The target was Sm protein F from Leishmania.

Target sequence: MEANVPGAFLHSLIGKNVLVKSKWGPVYEGNLVSCDTFMNLQLRNAVEHAKQDTELGEMLLRNNNILYIREEASAS

Starting nanobody (VHH), numbered sequentially along the chain: QVQLQESGGGLVAAGGSLRLSCAASGNTFGLDVMGWYRQAPGKERELVASISIVSKAKYADSVKGRFTISRDNAKNTVYLAMASLKPEDTAVYYCAAEDGSLRLFVSSDNVVYDYWGQGTQVTVSS

The two are predicted to dock like this:
């Protein structure tokens, strides 16, 4: 339970704009507000990128739906 | 498991234009950053341009204003439009792609390209 290099990486993303690829296709972009010890994520100002972009506001992403996460610069 | 196929290279006069294409095939579901690298004889391979799955692009300073990268996610294809070509743009151009599904935490600063194409020659005559 103590080897959490992935946890440290994820915590380093709090407050930043992130991109999350879901296992089911859609891509989510937003500000990472929090993450818990199970790597469930809270996003603010979230946008779903699918066939079209949908603004979702605040959302929770469950760990088991996440394929990968990375920092993403805000659109200029 | 992913194959990248470049096309569109060739010989062009200085000041001319070319458009490169790179089609990805195979298990492309996890692909994120795709990009173009080039290598001239006697030089190290260098980044030319990259583009994320949400179409955010980055360019090397030497090509800004002259080259445009774009992608069509439905076709898993990335393009490089090259204009105002100079003899120093002569190189083999390689397509590369990052597979985000191979890792949970993907670095945006140090992109790890998992797949590379065979390269296409671009020659700009003076």

All structures and binding effects reported here were computed; none were measured.

## Variant 1

The edit p.Gly30Asn replaced a CDR1 glycine that grazed target Leu67 and Tyr68. Predicted affinity was reduced. No reliable binding pose emerged, perhaps because this spot had little room for a side chain.

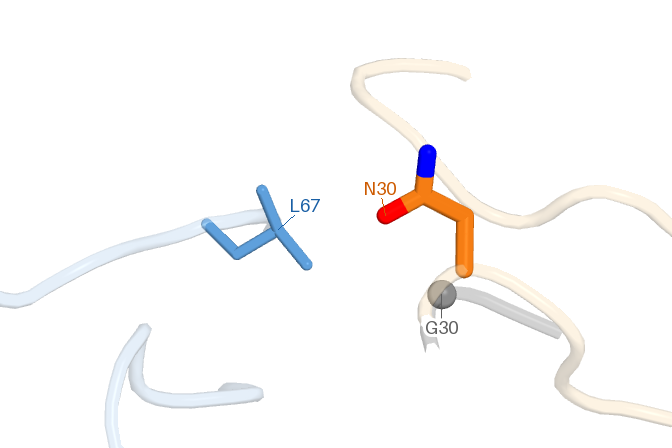
Binder p.Gly30Asn near target Leu67, with the old side chain gray, the new one orange and target residues blue. Throughout, dashed lines are the polar contacts of just the one model drawn; the discussion ignores those that don't recur across predictions.

## Variant 2

In CDR3, p.Leu104Phe replaced a leucine that lay against target Met39 and shared a backbone hydrogen bond with Ile69. Modelled engagement improved, and this became the parent sequence. Phenylalanine kept those contacts and also nestled against Ile66, Leu67 and Ile69, probably filling the hydrophobic patch more completely.

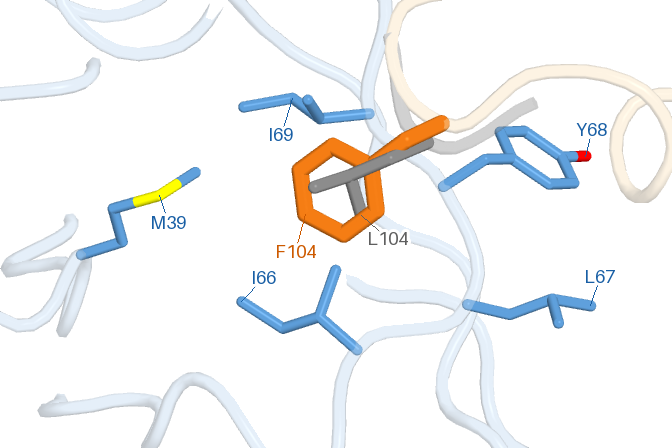
Binder p.Leu104Phe with target Met39, Ile66, Leu67 and Ile69.

## Variant 3

The edit p.Asp32Leu removed a CDR1 aspartate that rested on and hydrogen-bonded to target Tyr68 and formed a salt bridge with Arg70. It greatly loosened the predicted grip. The binder could not be placed with confidence, plausibly because leucine could supply neither polar interaction.

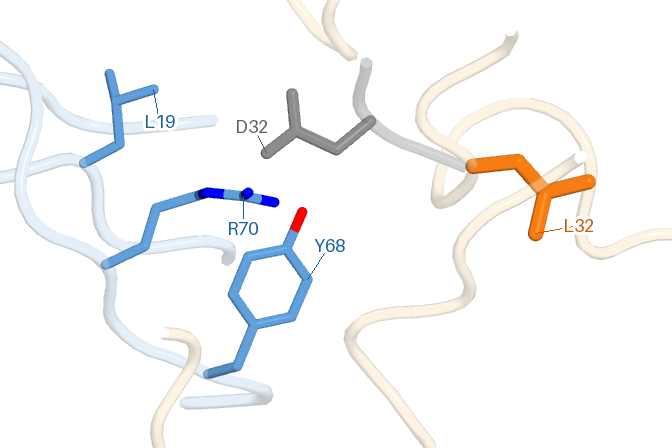
Binder p.Asp32Leu with target Tyr68 and Arg70.

## Variant 4

In CDR2, p.Ile53Phe enlarged a residue that touched target Leu19 and Val27. Computed affinity fell. The pose became uncertain, so a poor fit of the rigid ring against these strand residues was only a guess.

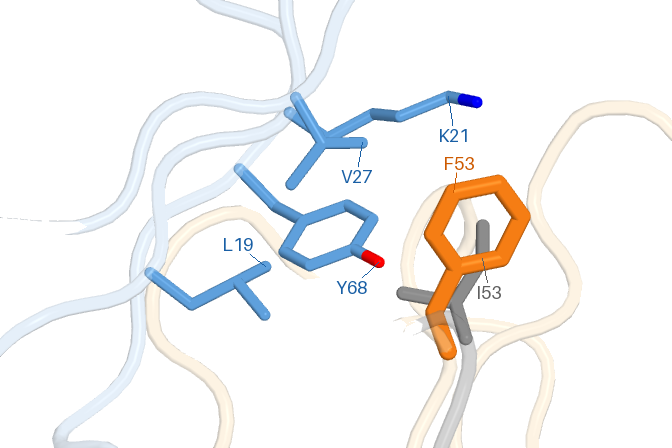
Binder p.Ile53Phe with target Leu19 and Val27.

## Variant 5

The CDR3 pair p.Ser101Met/p.Phe104Thr changed a serine beside target Leu67 and the phenylalanine on the Met39 patch. The outcome was a loss of predicted engagement. Met101 still touched Leu67, but Thr104 only skimmed Tyr68 and Ile69, without the backbone bond. Binder Phe105 lost target Leu10 and Met39, and binder Ile53 lost Leu19, although binder Glu98 gained a salt bridge to Arg70. Reduced hydrophobic burial was a likely cause, but neither edit was tried alone.

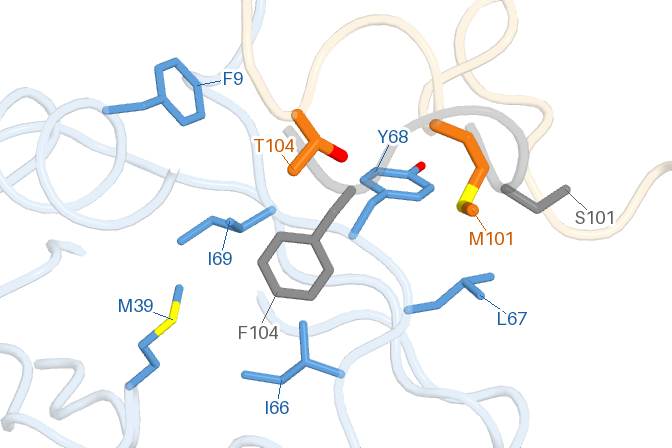
Binder p.Ser101Met/p.Phe104Thr with target Met39, Ile66, Leu67 and Ile69.

## Variant 6

The pair p.Asp32Tyr/p.Lys56Tyr replaced the aspartate facing target Tyr68 and Arg70, and a CDR2 lysine that bridged to Glu29 and Glu72 and hydrogen-bonded to the Ala73 backbone. The modelled grip loosened sharply. No dependable pose remained. Neutral tyrosines could form none of the salt bridges, though the damage could not be divided between them.

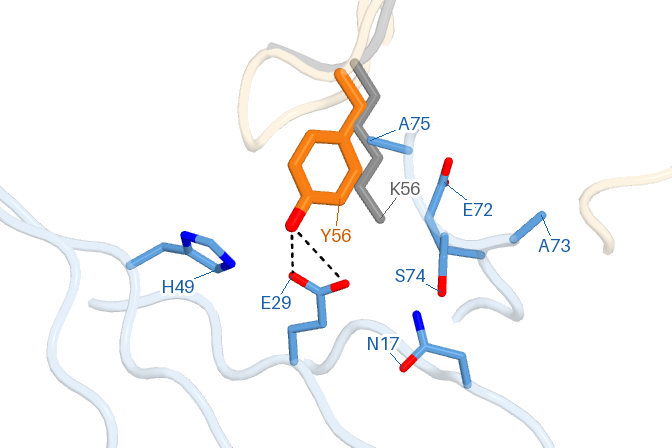
Binder p.Lys56Tyr with target Glu29, Glu72 and Ala73.

## Variant 7

The edit p.Lys56Arg exchanged the same lysine, between target Glu29 and Glu72, for another basic residue. Predicted affinity improved, and the edit was carried forward. Arginine kept both salt bridges but lost the Ala73 bond. Its broad guanidinium group may have spanned the carboxylates better, although the contacts showed no clear gain.

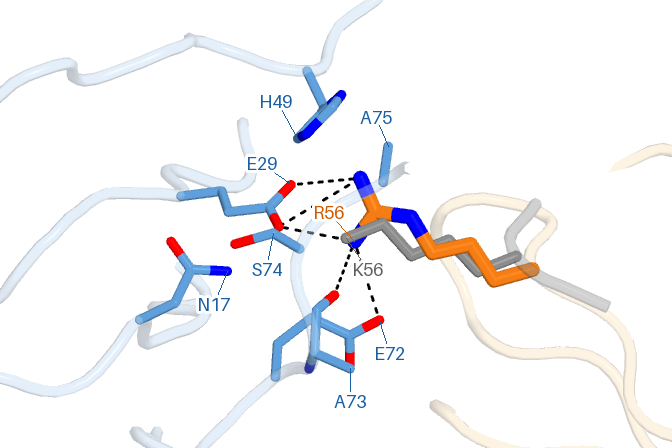
Binder p.Lys56Arg with target Glu29, Glu72 and Ala73.

## Variant 8

In CDR3, p.Gly100Ala/p.Ser108Gly changed a glycine that brushed target Tyr68 and a serine that lay against Glu71. Computed engagement improved, and both edits entered the parent sequence. Ala100 settled against Tyr68, while Gly108 only grazed Glu71. Target Arg70 gained packing from binder Asp32, a salt bridge from Glu98 and a backbone hydrogen bond from Ser107, while binder Ile53 lost Leu19. The loop seemed better seated, but this variant alone could not say which edit was responsible.

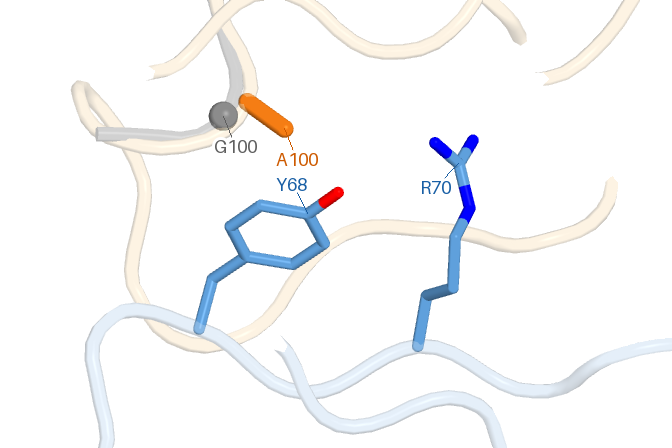
Binder p.Gly100Ala with target Tyr68 and Arg70.

## Variant 9

The pair p.Phe29Gly/p.Gly108Glu replaced a CDR1 ring spread over target Lys21, Lys23, Gly25 and Leu67, and the glycine near Glu71. The predicted grip weakened. Gly29 hardly reached Lys21 and Leu67, while Glu108 touched Ala73 but sat near the like-charged Glu72. Lost packing, repulsion or both could have outweighed new contacts from binder Val54 to Val27 and from the Val106 backbone to Glu71.

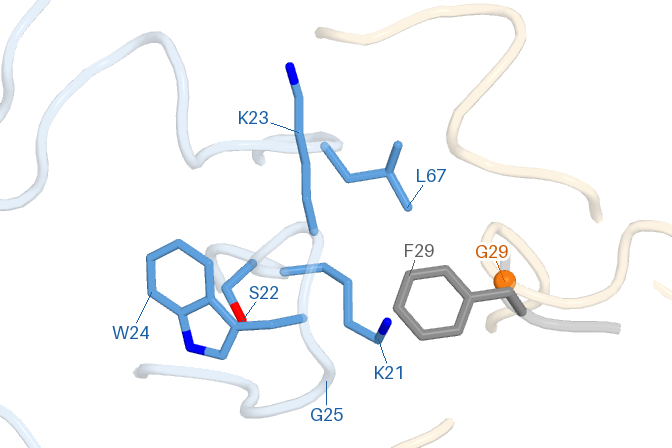
Binder p.Phe29Gly with target Lys21, Lys23, Gly25 and Leu67.

## Variant 10

The edit p.Ser101Ala removed the hydroxyl from the CDR3 serine against target Leu67. Modelled affinity was about the same, and the parent sequence was kept. Alanine preserved the contact, suggesting that the hydroxyl contributed little.

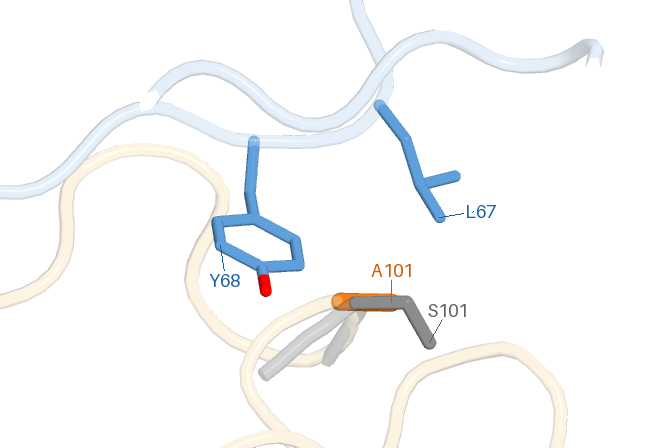
Binder p.Ser101Ala with target Leu67 and Tyr68.

## Variant 11

The edit p.Ala100Pro replaced the CDR3 alanine resting on target Tyr68. Predicted engagement declined. Proline still touched Tyr68, but binder Phe105 lost Met39, Val106 lost Tyr68, and Ser107 lost its bond to Arg70. The constrained backbone probably shifted the rest of the loop.

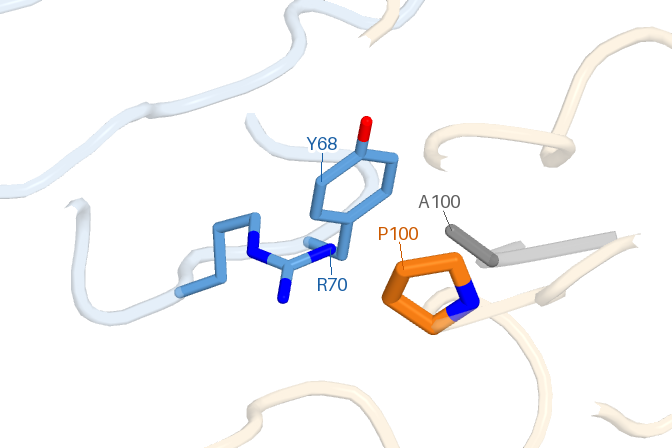
Binder p.Ala100Pro with target Tyr68 and Arg70.

## Variant 12

In CDR1, p.Phe29Leu replaced the ring lying across target Lys21, Lys23, Gly25 and Leu67. The computed grip was essentially unchanged, and the parent sequence retained Phe29. Leucine touched Leu67 and made a backbone hydrogen bond to Lys21, which may have offset its smaller footprint.

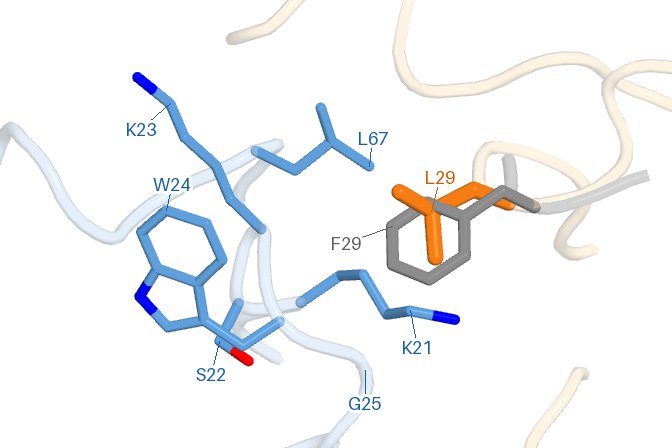
Binder p.Phe29Leu with target Lys21, Lys23, Gly25 and Leu67.

## Variant 13

The edit p.Arg56Gln neutralized the CDR2 residue paired with target Glu29 and Glu72. Predicted affinity dropped. Glutamine made only glancing contact with Glu29. Binder Phe104 gained Tyr68, and Val106 and Gly108 gained backbone bonds to Glu71, but these apparently did not replace the salt bridges.

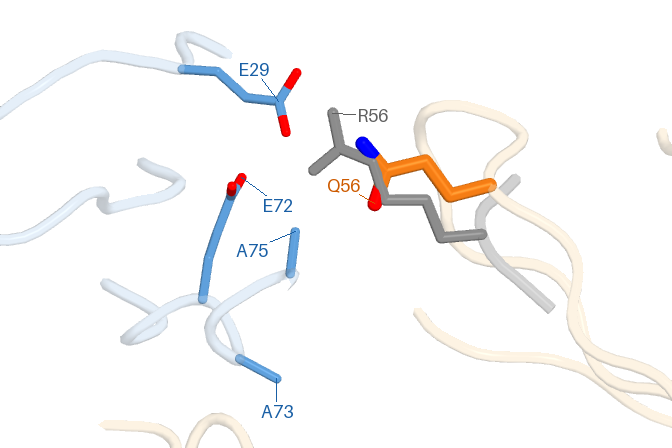
Binder p.Arg56Gln with target Glu29 and Glu72.

## Variant 14

The edit p.Val33Pro changed a CDR1 valine that only brushed target Arg70. The outcome was a large loss of modelled engagement. Proline made no stable target contact. Binder Glu98 and Ser107 lost their bonds to Arg70 and Val106 lost Tyr68, though Ile53 gained Lys21. Proline may have distorted the backbone that supported the neighboring loops.

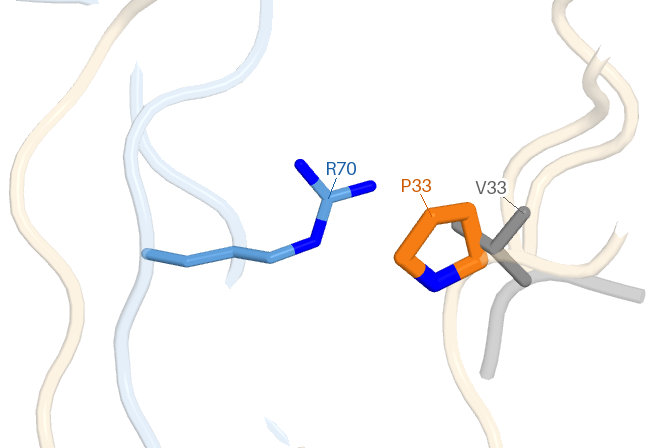
Binder p.Val33Pro with target Arg70.

## Variant 15

The edit p.Gly108Ser restored the original serine where CDR3 glycine skimmed target Glu71. It tightened the predicted grip and joined the parent sequence. Serine now hydrogen-bonded to Arg70 and the Glu71 backbone, the likely source of the gain. This design differed from variant 7 only by Ala100, so the alanine could now be credited for the improvement in variant 8.

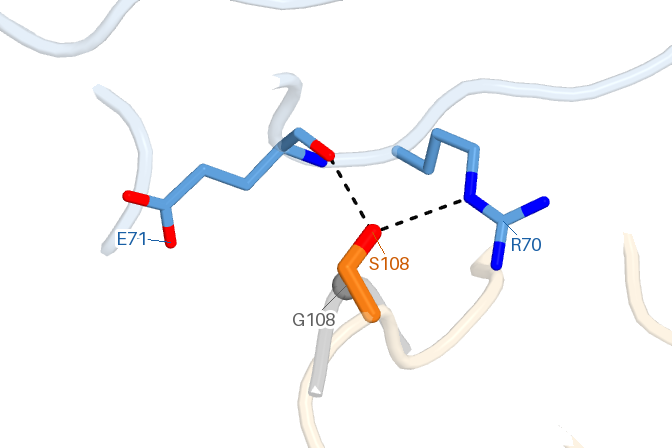
Binder p.Gly108Ser with target Arg70 and Glu71.

## Variant 16

In CDR3, p.Phe105Tyr/p.Ser108Glu changed a ring nestled among target Pro6, Phe9, Leu10, Met39 and Ile69, and the serine bonded to Arg70 and Glu71. Computed affinity fell steeply. Tyr105 retained only Phe9, and Glu108 bonded to the Ala73 backbone but again approached Glu72. Binder Glu98 and Ser107 lost Arg70, and Val106 lost Tyr68. A hydroxyl in a nonpolar pocket and charge repulsion were both plausible causes.

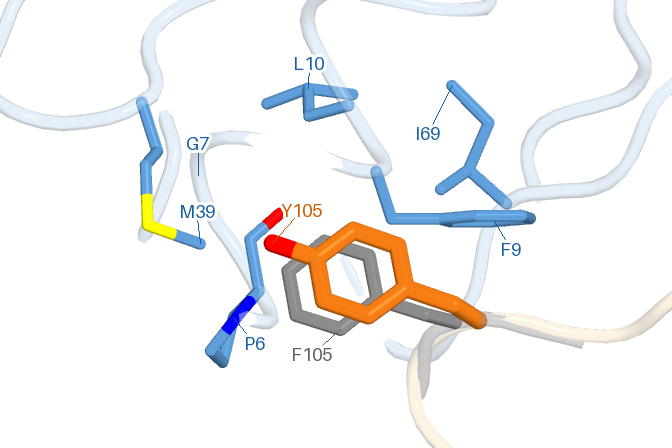
Binder p.Phe105Tyr with target Pro6, Phe9, Leu10, Met39 and Ile69.

## Variant 17

The edit p.Val106Ile lengthened a CDR3 residue that lay against target Tyr68 and Arg70 and paired with the Ile69 backbone. Predicted engagement worsened. Isoleucine kept these contacts and added a backbone bond to Glu71. Binder Phe104 traded Met39 for Tyr68, Ser108 leaned on Glu71, and both Ser107 and Ser108 lost their bonds to Arg70. The extra bulk may have nudged the loop out of position.

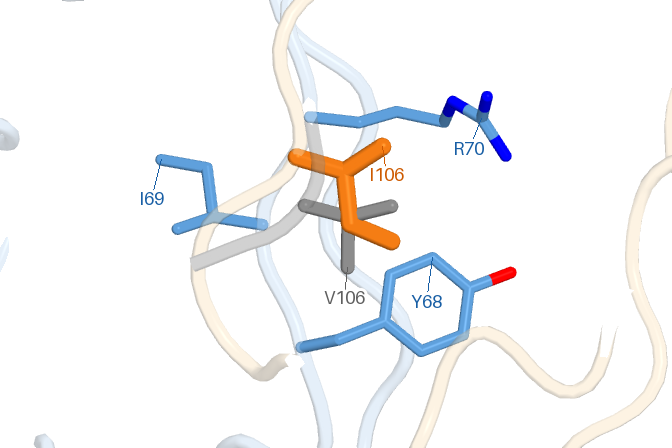
Binder p.Val106Ile with target Tyr68, Ile69 and Arg70.

## The resulting design

The best design was variant 15, which carried p.Lys56Arg/p.Gly100Ala/p.Leu104Phe. It was predicted to bind far better than the starting nanobody, with a confidently modelled interface.

Final sequence: QVQLQESGGGLVAAGGSLRLSCAASGNTFGLDVMGWYRQAPGKERELVASISIVSRAKYADSVKGRFTISRDNAKNTVYLAMASLKPEDTAVYYCAAEDASLRFFVSSDNVVYDYWGQGTQVTVSS

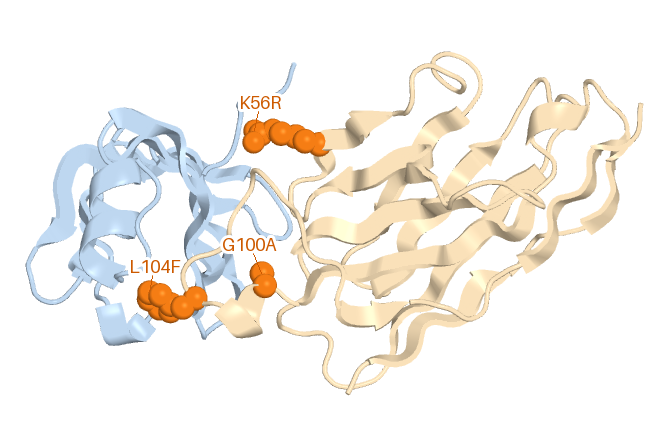
The final complex, with the target pale blue, the binder pale orange and side chains that differ from the start as orange spheres.

The predictions favored a CDR3 laid along the target strand from Leu67 to Glu71, with binder residues 104 and 106 pairing with the Ile69 backbone. Phenylalanines at binder positions 104 and 105 covered the hydrophobic surface around target Met39, the latter reaching the Pro6, Phe9 and Leu10 helix. Fit mattered more than size: the binder did best with Ala100 and Val106 against target Tyr68, and Ile53 against Val27. Binder position 29 tolerated phenylalanine or leucine, and 101 serine or alanine.

The predictions also favored complementary polar groups. Binder Asp32 and Glu98 paired with target Arg70, supported by hydrogen bonds from Ser107 and Ser108, while a positive charge at binder position 56, preferably arginine, met target Glu29 and Glu72. They argued against removing the charge at binder 32 or 56, proline at 33 or 100, asparagine at 30 and added bulk at 53 or 106. Threonine at 104, tyrosine at 105, glycine at 29 and glutamate at 108 were also suspect, but appeared only in paired edits.